Biochemist: A lone tryptophan sits in a helix of our target, the HicA toxin from an Actinomycetes toxin-antitoxin system. What does the surface around it want from a nanobody?

The target sequence is: MGQPHLSSHHRRTLQKILDHPVSHNIEWHDVLSLLAEVGTVDERHDGKIRLAIGSASEVIEIPVTKDLDTETVVQLRRILTQAGYGKS

The starting nanobody is: EVKLVESGGGLVQPGGSLRLSCAASGFTGRYLETGWYRQTPGKQRDLVADIFSTGAINYGDSVKGRFTISRDNTKNTVYLQMNSLKPEDTAVYYCARFDIEGTKIRLYWGQGTQVTVSS

Folding the sequences together gives this model.
Amino acid sequence: MGQPHLSSHHRRTLQKILDHPVSHNIEWHDVLSLLAEVGTVDERHDGKIRLAIGSASEVIEIPVTKDLDTETVVQLRRILTQAGYGKS
Amino acid sequence: EVKLVESGGGLVQPGGSLRLSCAASGFTGRYLETGWYRQTPGKQRDLVADIFSTGAINYGDSVKGRFTISRDNTKNTVYLQMNSLKPEDTAVYYCARFDIEGTKIRLYWGQGTQVTVSS
């Protein structure tokens, strides 16, 4: 299994993203730290970011609030799951 | 060499004020976010305030109305004005910066500055 080792902090952030129902207490600073570890980014002409984790990708908006909105949590859950995170 | 240097910490009485500075040098990437975090022994670092490249600003609940974050682009420095300080604000304050460098998000930390609020 080729999943990268995650710190306990990163694992907590990952779990919050994966939990149901969608949490409203997921802060962007924790998410950015996780994404720095597991993913790559391309900045688009329109100011949005194409995030890639493994072979999966999503387009997300640059953060404008402390906490993630529901749409962004669902996007991150999808890309992280597609990349193999969340297996128990 | 990429560097973040915090300054402005110290000992202050309750109700007092301090201004922290986070001076950045050597960065070649695209600025995404700078934040102030604080840590007490045995606990994880908690977000105090951050400021994004878009101009968005956020505060932790316990500091709203008392702390103000700002950025001076000409000096590549982020400030934290801390007013009405309380003993529970005592901590080591760290600045952290996220940049986009090529295709990677990179996180950088300063060394920290001690803030002590005590009578």

Structural biologist: Every structure and outcome here comes from computation, with nothing measured. Numbering runs sequentially along each chain, without an antibody scheme. In the starting model, the binder's CDR1 reaches target Leu32 and Glu43, CDR2 follows the target loop from Ile62 to Lys66, and CDR3 covers the helix and the strand around target Val41. The framework touches target His29.

Biochemist: Call the best design so far the incumbent, with each mutation made on it. Would phenylalanine 98 to valine with leucine 107 to isoleucine be worth keeping?

Structural biologist: No, predicted binding declines. In CDR3, Phe98 lies against target Leu32 and Ser33, while Leu107 only grazes Ser33. Valine may be too short to cover that helix, but the variant has no reliable pose to show it.

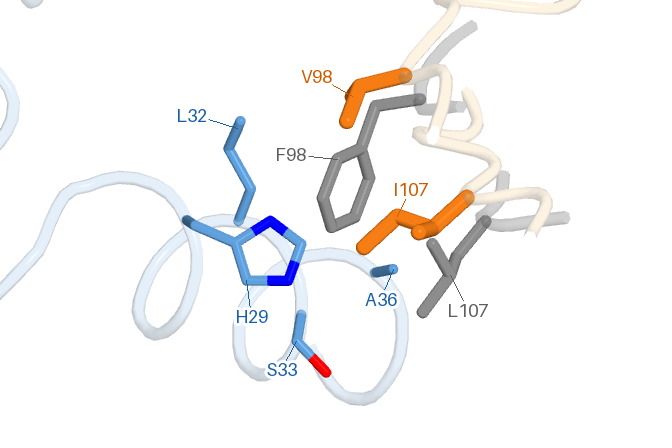
Phenylalanine 98 to valine and leucine 107 to isoleucine near target Leu32 and Ser33, with old side chains gray, new ones orange and target residues blue. These views use one predicted model apiece and draw its polar contacts as dashes; the text follows the consensus of the predictions, so the two can differ.

Biochemist: Briefly, what do leucine 32 to valine and tyrosine 59 to arginine do to binding?

Structural biologist: They are predicted to impair it. Binder Leu32 meets the target's own Leu32, and binder Tyr59 brushes target Lys66. The new placement is uncertain, though a shortened hydrophobic contact or a positive charge near lysine could each hurt.

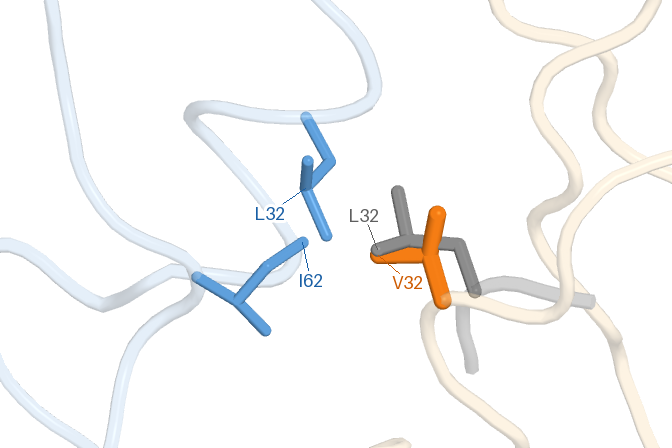
Binder leucine 32 to valine beside target Leu32 and Ile62.

Biochemist: True or false: phenylalanine 98 to methionine with isoleucine 105 to phenylalanine would impair recognition.

Structural biologist: True, and severely in the prediction. Binder Ile105 fits against target Ala36 and Val41, where helix meets strand. A ring might crowd that junction, while methionine gives up the flat face of Phe98. No dependable pose settles the matter.

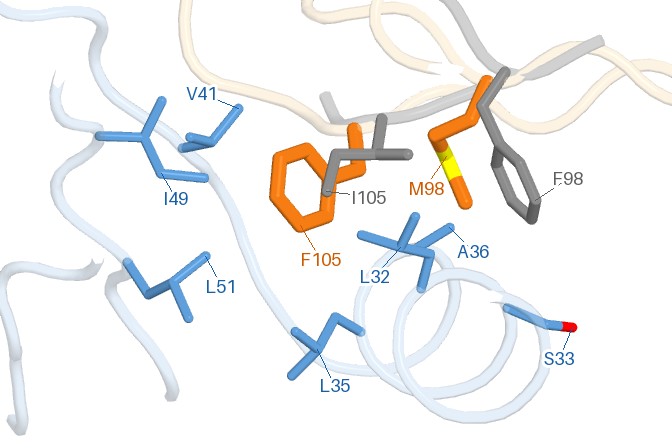
Isoleucine 105 to phenylalanine and phenylalanine 98 to methionine near target Leu32, Ala36 and Val41.

Biochemist: Is phenylalanine 98 to threonine with isoleucine 100 to leucine predicted to improve on the incumbent?

Structural biologist: No, it is a large step backward. Binder Ile100 rests on target Val41. Leucine keeps the volume but moves the branch, and threonine offers the helix much less nonpolar surface than phenylalanine. Their new contacts are unresolved.

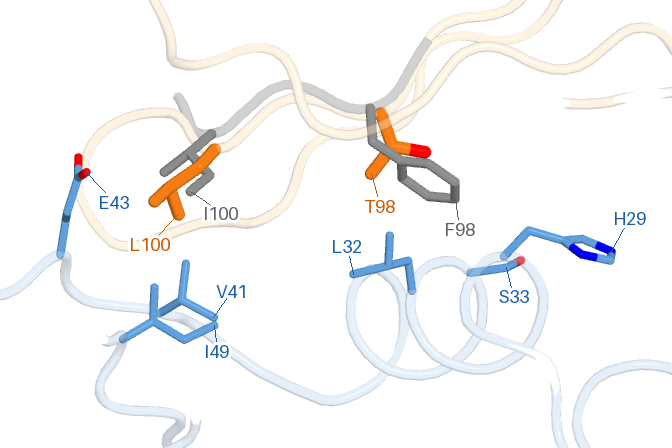
Isoleucine 100 to leucine and phenylalanine 98 to threonine near target Leu32, Val41 and Ile49.

Biochemist: Does the nanobody bind better with threonine 54 to arginine and phenylalanine 98 to serine?

Structural biologist: No, it is predicted to bind worse. Binder Thr54 touches target Ile62, an unpromising partner for a charged group, and serine again removes the ring from the helix. Both explanations are inferences, since the complex is poorly defined.

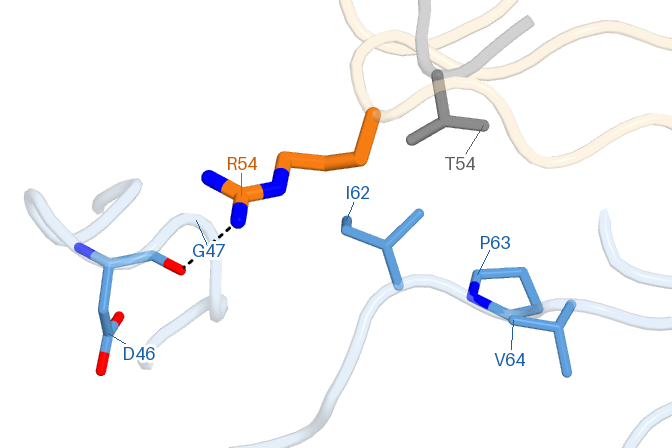
Threonine 54 to arginine near target Asp46, Ile62 and Val64.

Biochemist: If we adopt asparagine 58 to arginine and threonine 103 to glycine, are they worth keeping?

Structural biologist: No, modelled binding falls sharply. Binder Asn58 lies against target Thr65 and Lys66, hydrogen bonding to the latter's backbone. Binder Thr103 touches target Thr40 and pairs backbones with Val41. Arginine might repel the lysine and glycine might loosen CDR3, but no trustworthy pose emerges.

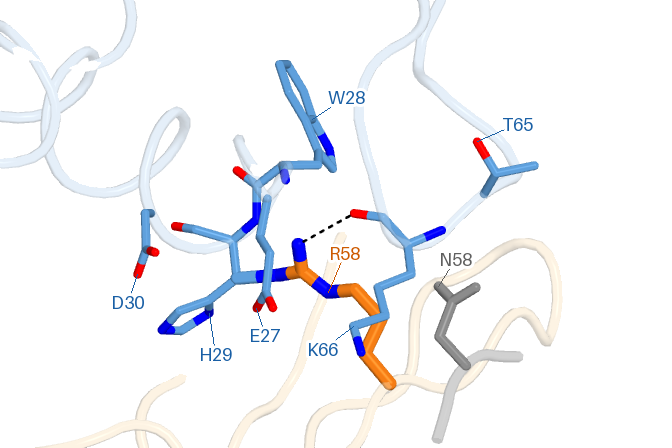
Asparagine 58 to arginine near target Trp28, Thr65 and Lys66.

Biochemist: In brief, phenylalanine 52 to tyrosine plus phenylalanine 98 to threonine?

Structural biologist: They greatly impair predicted binding. Binder Phe52 sits against target Leu32 and Pro63, nonpolar neighbors that may accommodate a hydroxyl poorly. With Phe98 also gone and the docking uncertain, tyrosine cannot be judged separately.

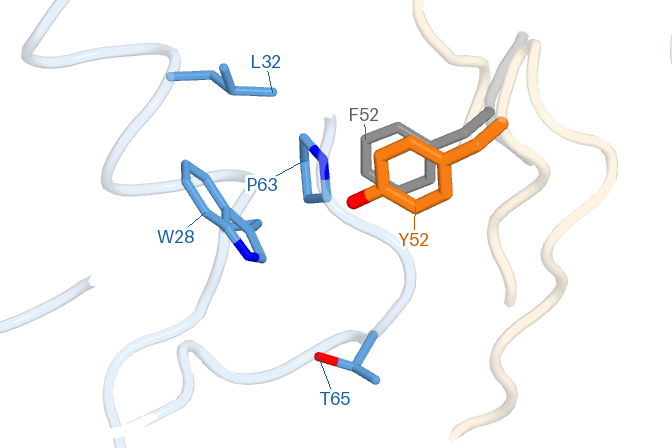
Phenylalanine 52 to tyrosine near target Trp28, Leu32 and Pro63.

Biochemist: Tyrosine 59 to glutamine with phenylalanine 98 to valine would impair recognition: true or false?

Structural biologist: True, computed recognition is much poorer. The design replaces both the ring that skims target Lys66 and the ring on the helix, and it cannot be placed reliably. Every replacement of Phe98 so far accompanies a loss, which suggests it matters, although it never changes alone.

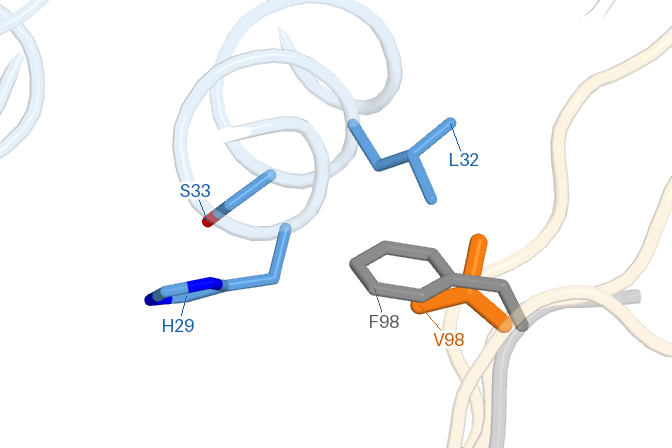
Phenylalanine 98 to valine beside target His29, Leu32 and Ser33.

Biochemist: Are glutamate 33 to isoleucine and alanine 56 to glycine expected to beat the incumbent?

Structural biologist: Yes, this is a predicted improvement, and both carry forward. Binder Glu33 has no stable contact, whereas isoleucine reaches target Leu32, plausibly suiting that hydrophobic patch better than a carboxylate. Gly56 largely gives up alanine's contact with target Val64, but binder Phe52 gains target Trp28, Val64 and Thr65. Binder Leu47 leaves target His29, and binder Lys104 loses its hydrogen bond to target Gly39. Either mutation could drive the gain.

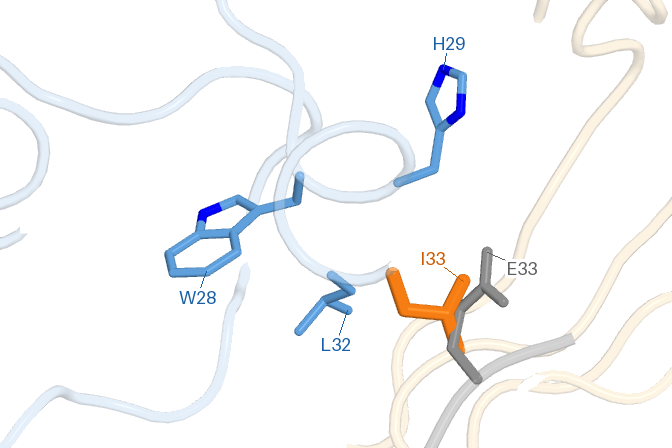
Glutamate 33 to isoleucine beside target Trp28, His29 and Leu32.

Biochemist: Does this new incumbent bind better with threonine 54 to asparagine and threonine 103 to glycine?

Structural biologist: No, worse in the model. Position 54 trades target Ile62 for Val64, while Gly103 keeps the backbone bond to target Val41. Binder Lys104 regains target Gly39, but binder Asn58 loses its bond to target Lys66. A poorer seating of CDR2 or a floppier CDR3 could be responsible.

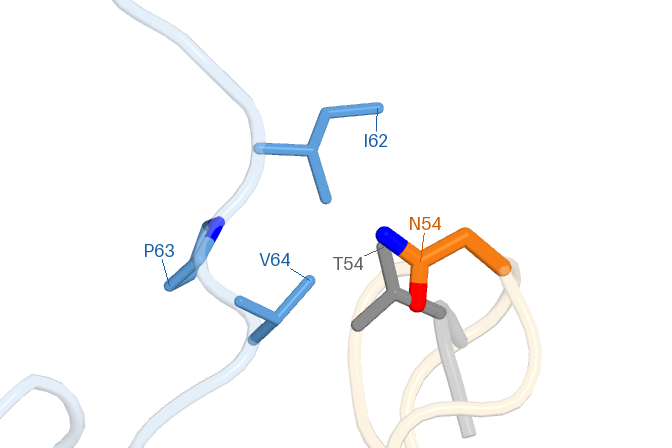
Threonine 54 to asparagine beside target Ile62, Pro63 and Val64.

Biochemist: Would arginine 30 to tyrosine with threonine 103 to serine be worth adopting?

Structural biologist: No, expected binding declines. Binder Arg30 forms a salt bridge with target Glu43, and tyrosine finds no lasting contact in its place. Serine preserves the backbone bond to target Val41, so the lost charge pair seems the likelier cause.

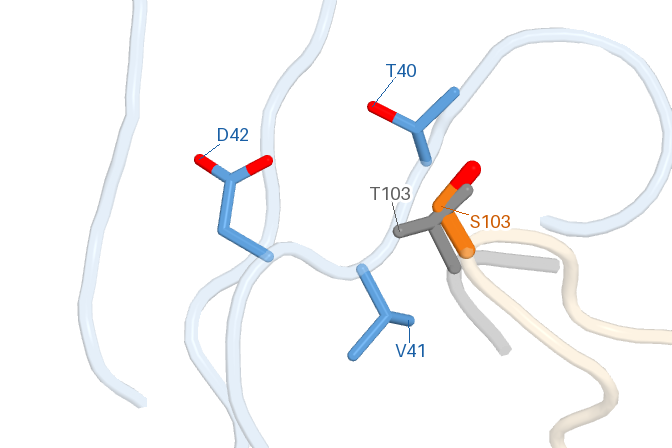
Threonine 103 to serine along target Thr40, Val41 and Asp42.

Biochemist: Briefly, phenylalanine 52 to histidine with leucine 107 to glutamine?

Structural biologist: They weaken predicted binding greatly. Binder Phe52 now spans target Trp28 and the loop from Pro63 to Lys66. Histidine keeps Trp28 and hydrogen bonds to the Pro63 backbone, but loses the packing along the loop. Glutamine drops a faint contact with target Ser33. The new polar bond apparently cannot repay the lost surface.

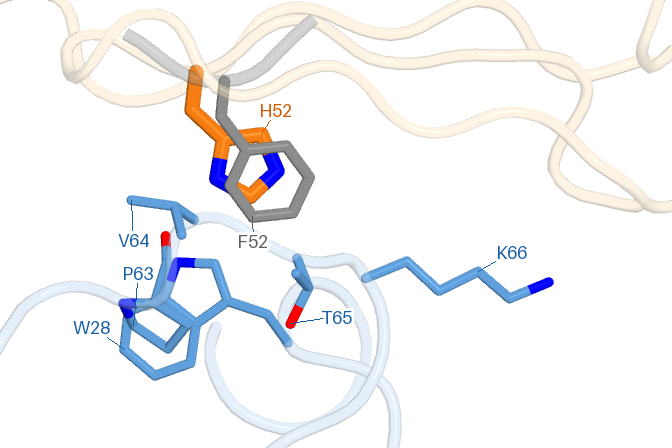
Phenylalanine 52 to histidine near target Trp28 and Pro63 through Lys66.

Biochemist: True or false: threonine 54 to serine with phenylalanine 98 to tyrosine would impair recognition.

Structural biologist: True, by a large predicted margin. Lacking threonine's methyl, Ser54 loses target Ile62, and binder Phe52 slips off target Val64. Tyr98 stays on target Leu32 and Ser33 but exchanges packing against His29 for a bond to its backbone. Even conservative mutations can be costly together.

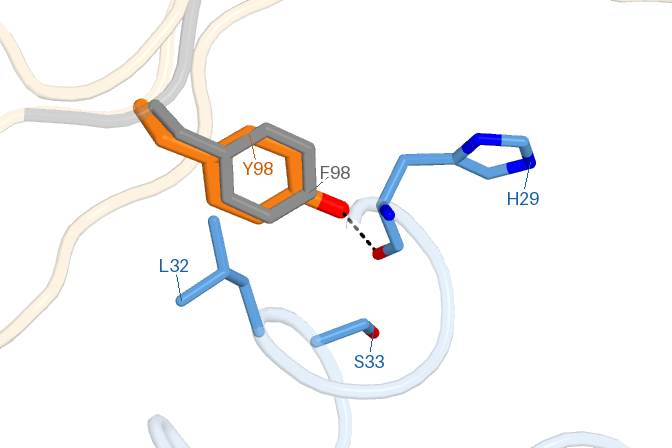
Phenylalanine 98 to tyrosine beside target His29, Leu32 and Ser33.

Biochemist: Is leucine 32 to valine with phenylalanine 52 to methionine predicted to improve on the incumbent?

Structural biologist: No, it is a step backward. Binder Val32 keeps target Leu32 and swaps Ile62 for Trp28. Met52 retains the ring's partners except target Lys66, and binder Ile33 and Ile105 even gain contacts on the helix. The contacts do not clearly explain this loss.

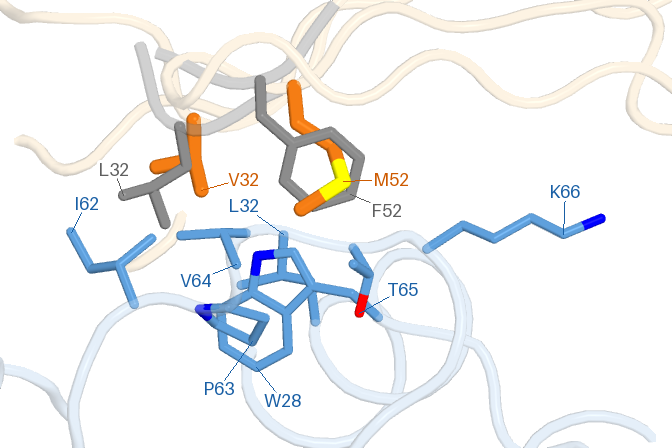
Phenylalanine 52 to methionine and binder leucine 32 to valine near target Trp28, Leu32 and Ile62 through Lys66.

Biochemist: Is binding better with isoleucine 33 to tryptophan and phenylalanine 98 to serine?

Structural biologist: No, it is computed to be far worse. Both original side chains press on target Leu32. Tryptophan may overfill one side while serine leaves a gap on the other, though there is no credible pose to inspect.

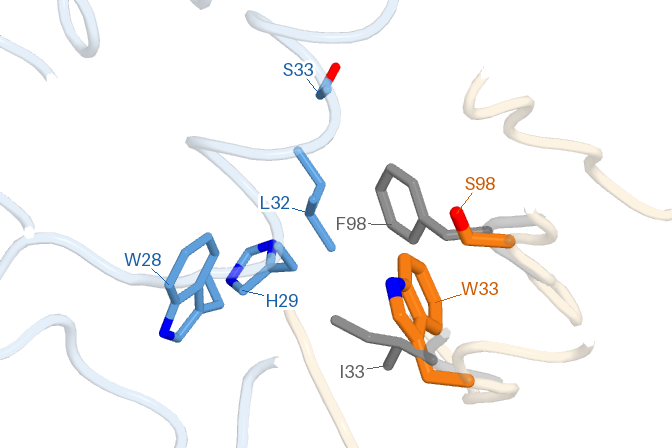
Isoleucine 33 to tryptophan and phenylalanine 98 to serine, laid onto the earlier design's pose, near target Trp28, His29, Leu32 and Ser33.

Biochemist: Would threonine 54 to leucine and isoleucine 105 to tryptophan be worth keeping?

Structural biologist: No, predicted binding drops steeply. In the incumbent, Ile105 nestles among target Leu35, Ala36 and Val41, and Thr54 meets target Ile62. Both replacements are larger, so crowding is plausible, but their arrangement is undetermined.

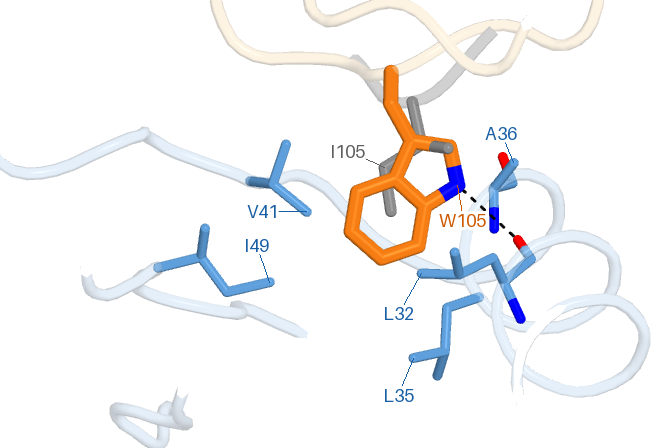
Isoleucine 105 to tryptophan near target Leu35, Ala36 and Val41.

Biochemist: In short, aspartate 99 to serine with threonine 103 to asparagine?

Structural biologist: They improve predicted binding greatly, and this design becomes the incumbent. Asn103 keeps the backbone bond to target Val41 and adds packing against Thr40. Position 99 has no consistent target contact before or after, so any effect of removing its charge is presumably indirect, perhaps through the shape of CDR3. Binder Arg30 gains target Ile62 and a bond to the Gly47 backbone, and binder Ile33 reaches target Trp28, although binder Asn58 loses its bond to target Lys66. The credit belongs to the pair.

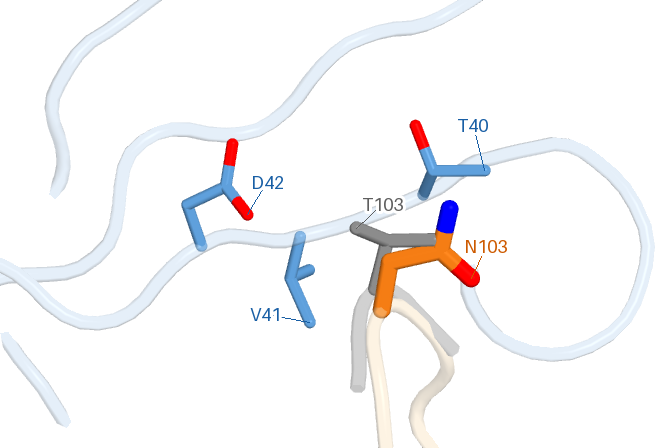
Threonine 103 to asparagine along target Thr40, Val41 and Asp42.

Biochemist: Phenylalanine 52 to glutamine with asparagine 58 to aspartate would impair recognition: true or false?

Structural biologist: True, modelled recognition suffers. Asp58 gains a salt bridge with target Lys66, but Gln52 holds only target Trp28 and lets go of the loop. Binder Arg30 also loses its salt bridge to target Glu43, and binder Tyr37 its packing on target His29. The new charge pair seems insufficient compensation.

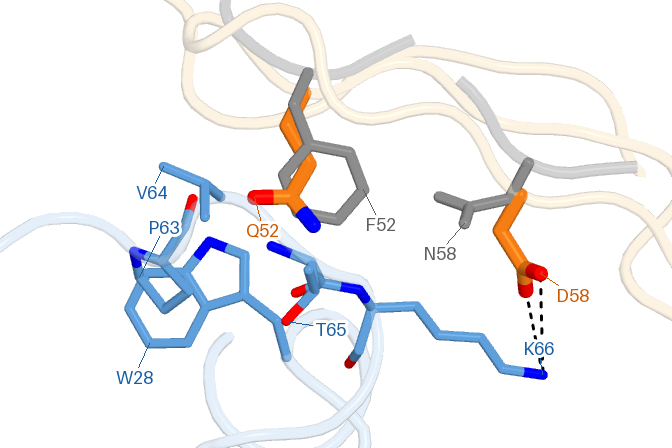
Phenylalanine 52 to glutamine and asparagine 58 to aspartate near target Trp28 and Pro63 through Lys66.

Biochemist: Is isoleucine 33 to proline with asparagine 103 to glycine predicted to surpass the incumbent?

Structural biologist: No, it falls far behind. Pro33 keeps target Leu32 but loses Trp28, and Gly103 keeps the backbone bond but loses target Thr40. Framework Tyr37 parts from target His29 and binder Phe52 from target Thr65, although binder Leu47 and Asn58 recover earlier contacts. Proline restricts a backbone and glycine frees it, so either could reshape its loop.

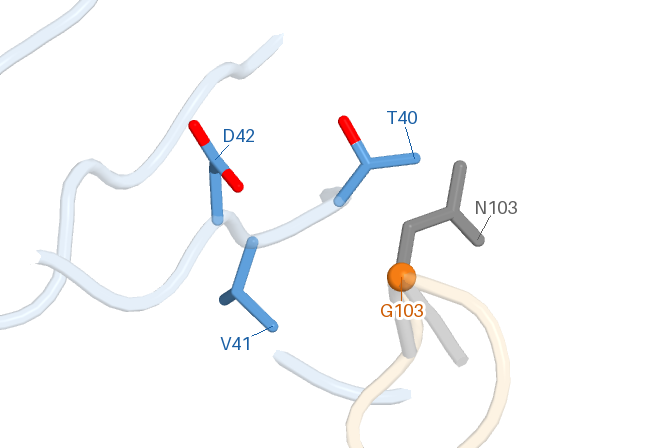
Asparagine 103 to glycine along target Thr40, Val41 and Asp42.

Biochemist: Which design comes out best overall?

Structural biologist: The one combining glutamate 33 to isoleucine, alanine 56 to glycine, aspartate 99 to serine and threonine 103 to asparagine. It is predicted to bind far better than the start, with a confidently modelled interface.

Its sequence is: EVKLVESGGGLVQPGGSLRLSCAASGFTGRYLITGWYRQTPGKQRDLVADIFSTGGINYGDSVKGRFTISRDNTKNTVYLQMNSLKPEDTAVYYCARFSIEGNKIRLYWGQGTQVTVSS

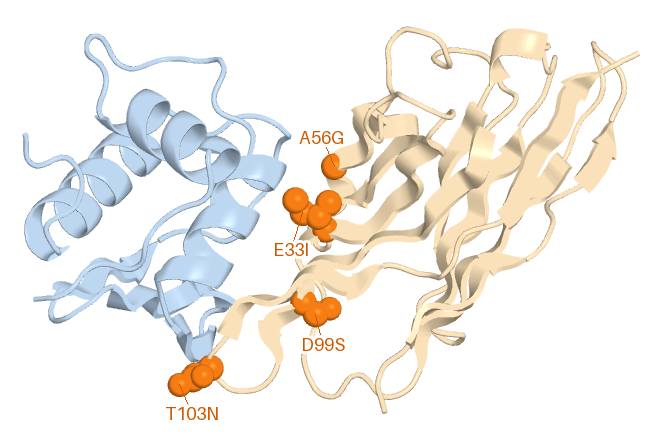
The whole final complex, with the target pale blue, the binder pale orange and side chains that differ from the start as orange spheres.

Biochemist: So what does this target want from a binder?

Structural biologist: The predictions favor a closely fitted hydrophobic center. Binder Leu32, Ile33 and Phe98 cover the helix around target Leu32, Phe52 bridges target Trp28 and the neighboring loop, and Ile100 and Ile105 meet target Val41. That means plain phenyl rings at 52 and 98, with medium aliphatic side chains around them.

At the rim, they favor Arg30 paired with target Glu43, Tyr37 on target His29, Thr54 on target Ile62, and Lys104 bonding to the backbone of target Ala36 and Gly39. Position 103 pairs backbones with the target strand and does best as asparagine, in company with Ser99.

They disfavor designs that shrink either ring or make it polar, put bulky aromatics at 33 or 105, place glycine at 103, or sacrifice packing for an extra polar bond. Because the mutations come in pairs, each of these single-position preferences remains an inference.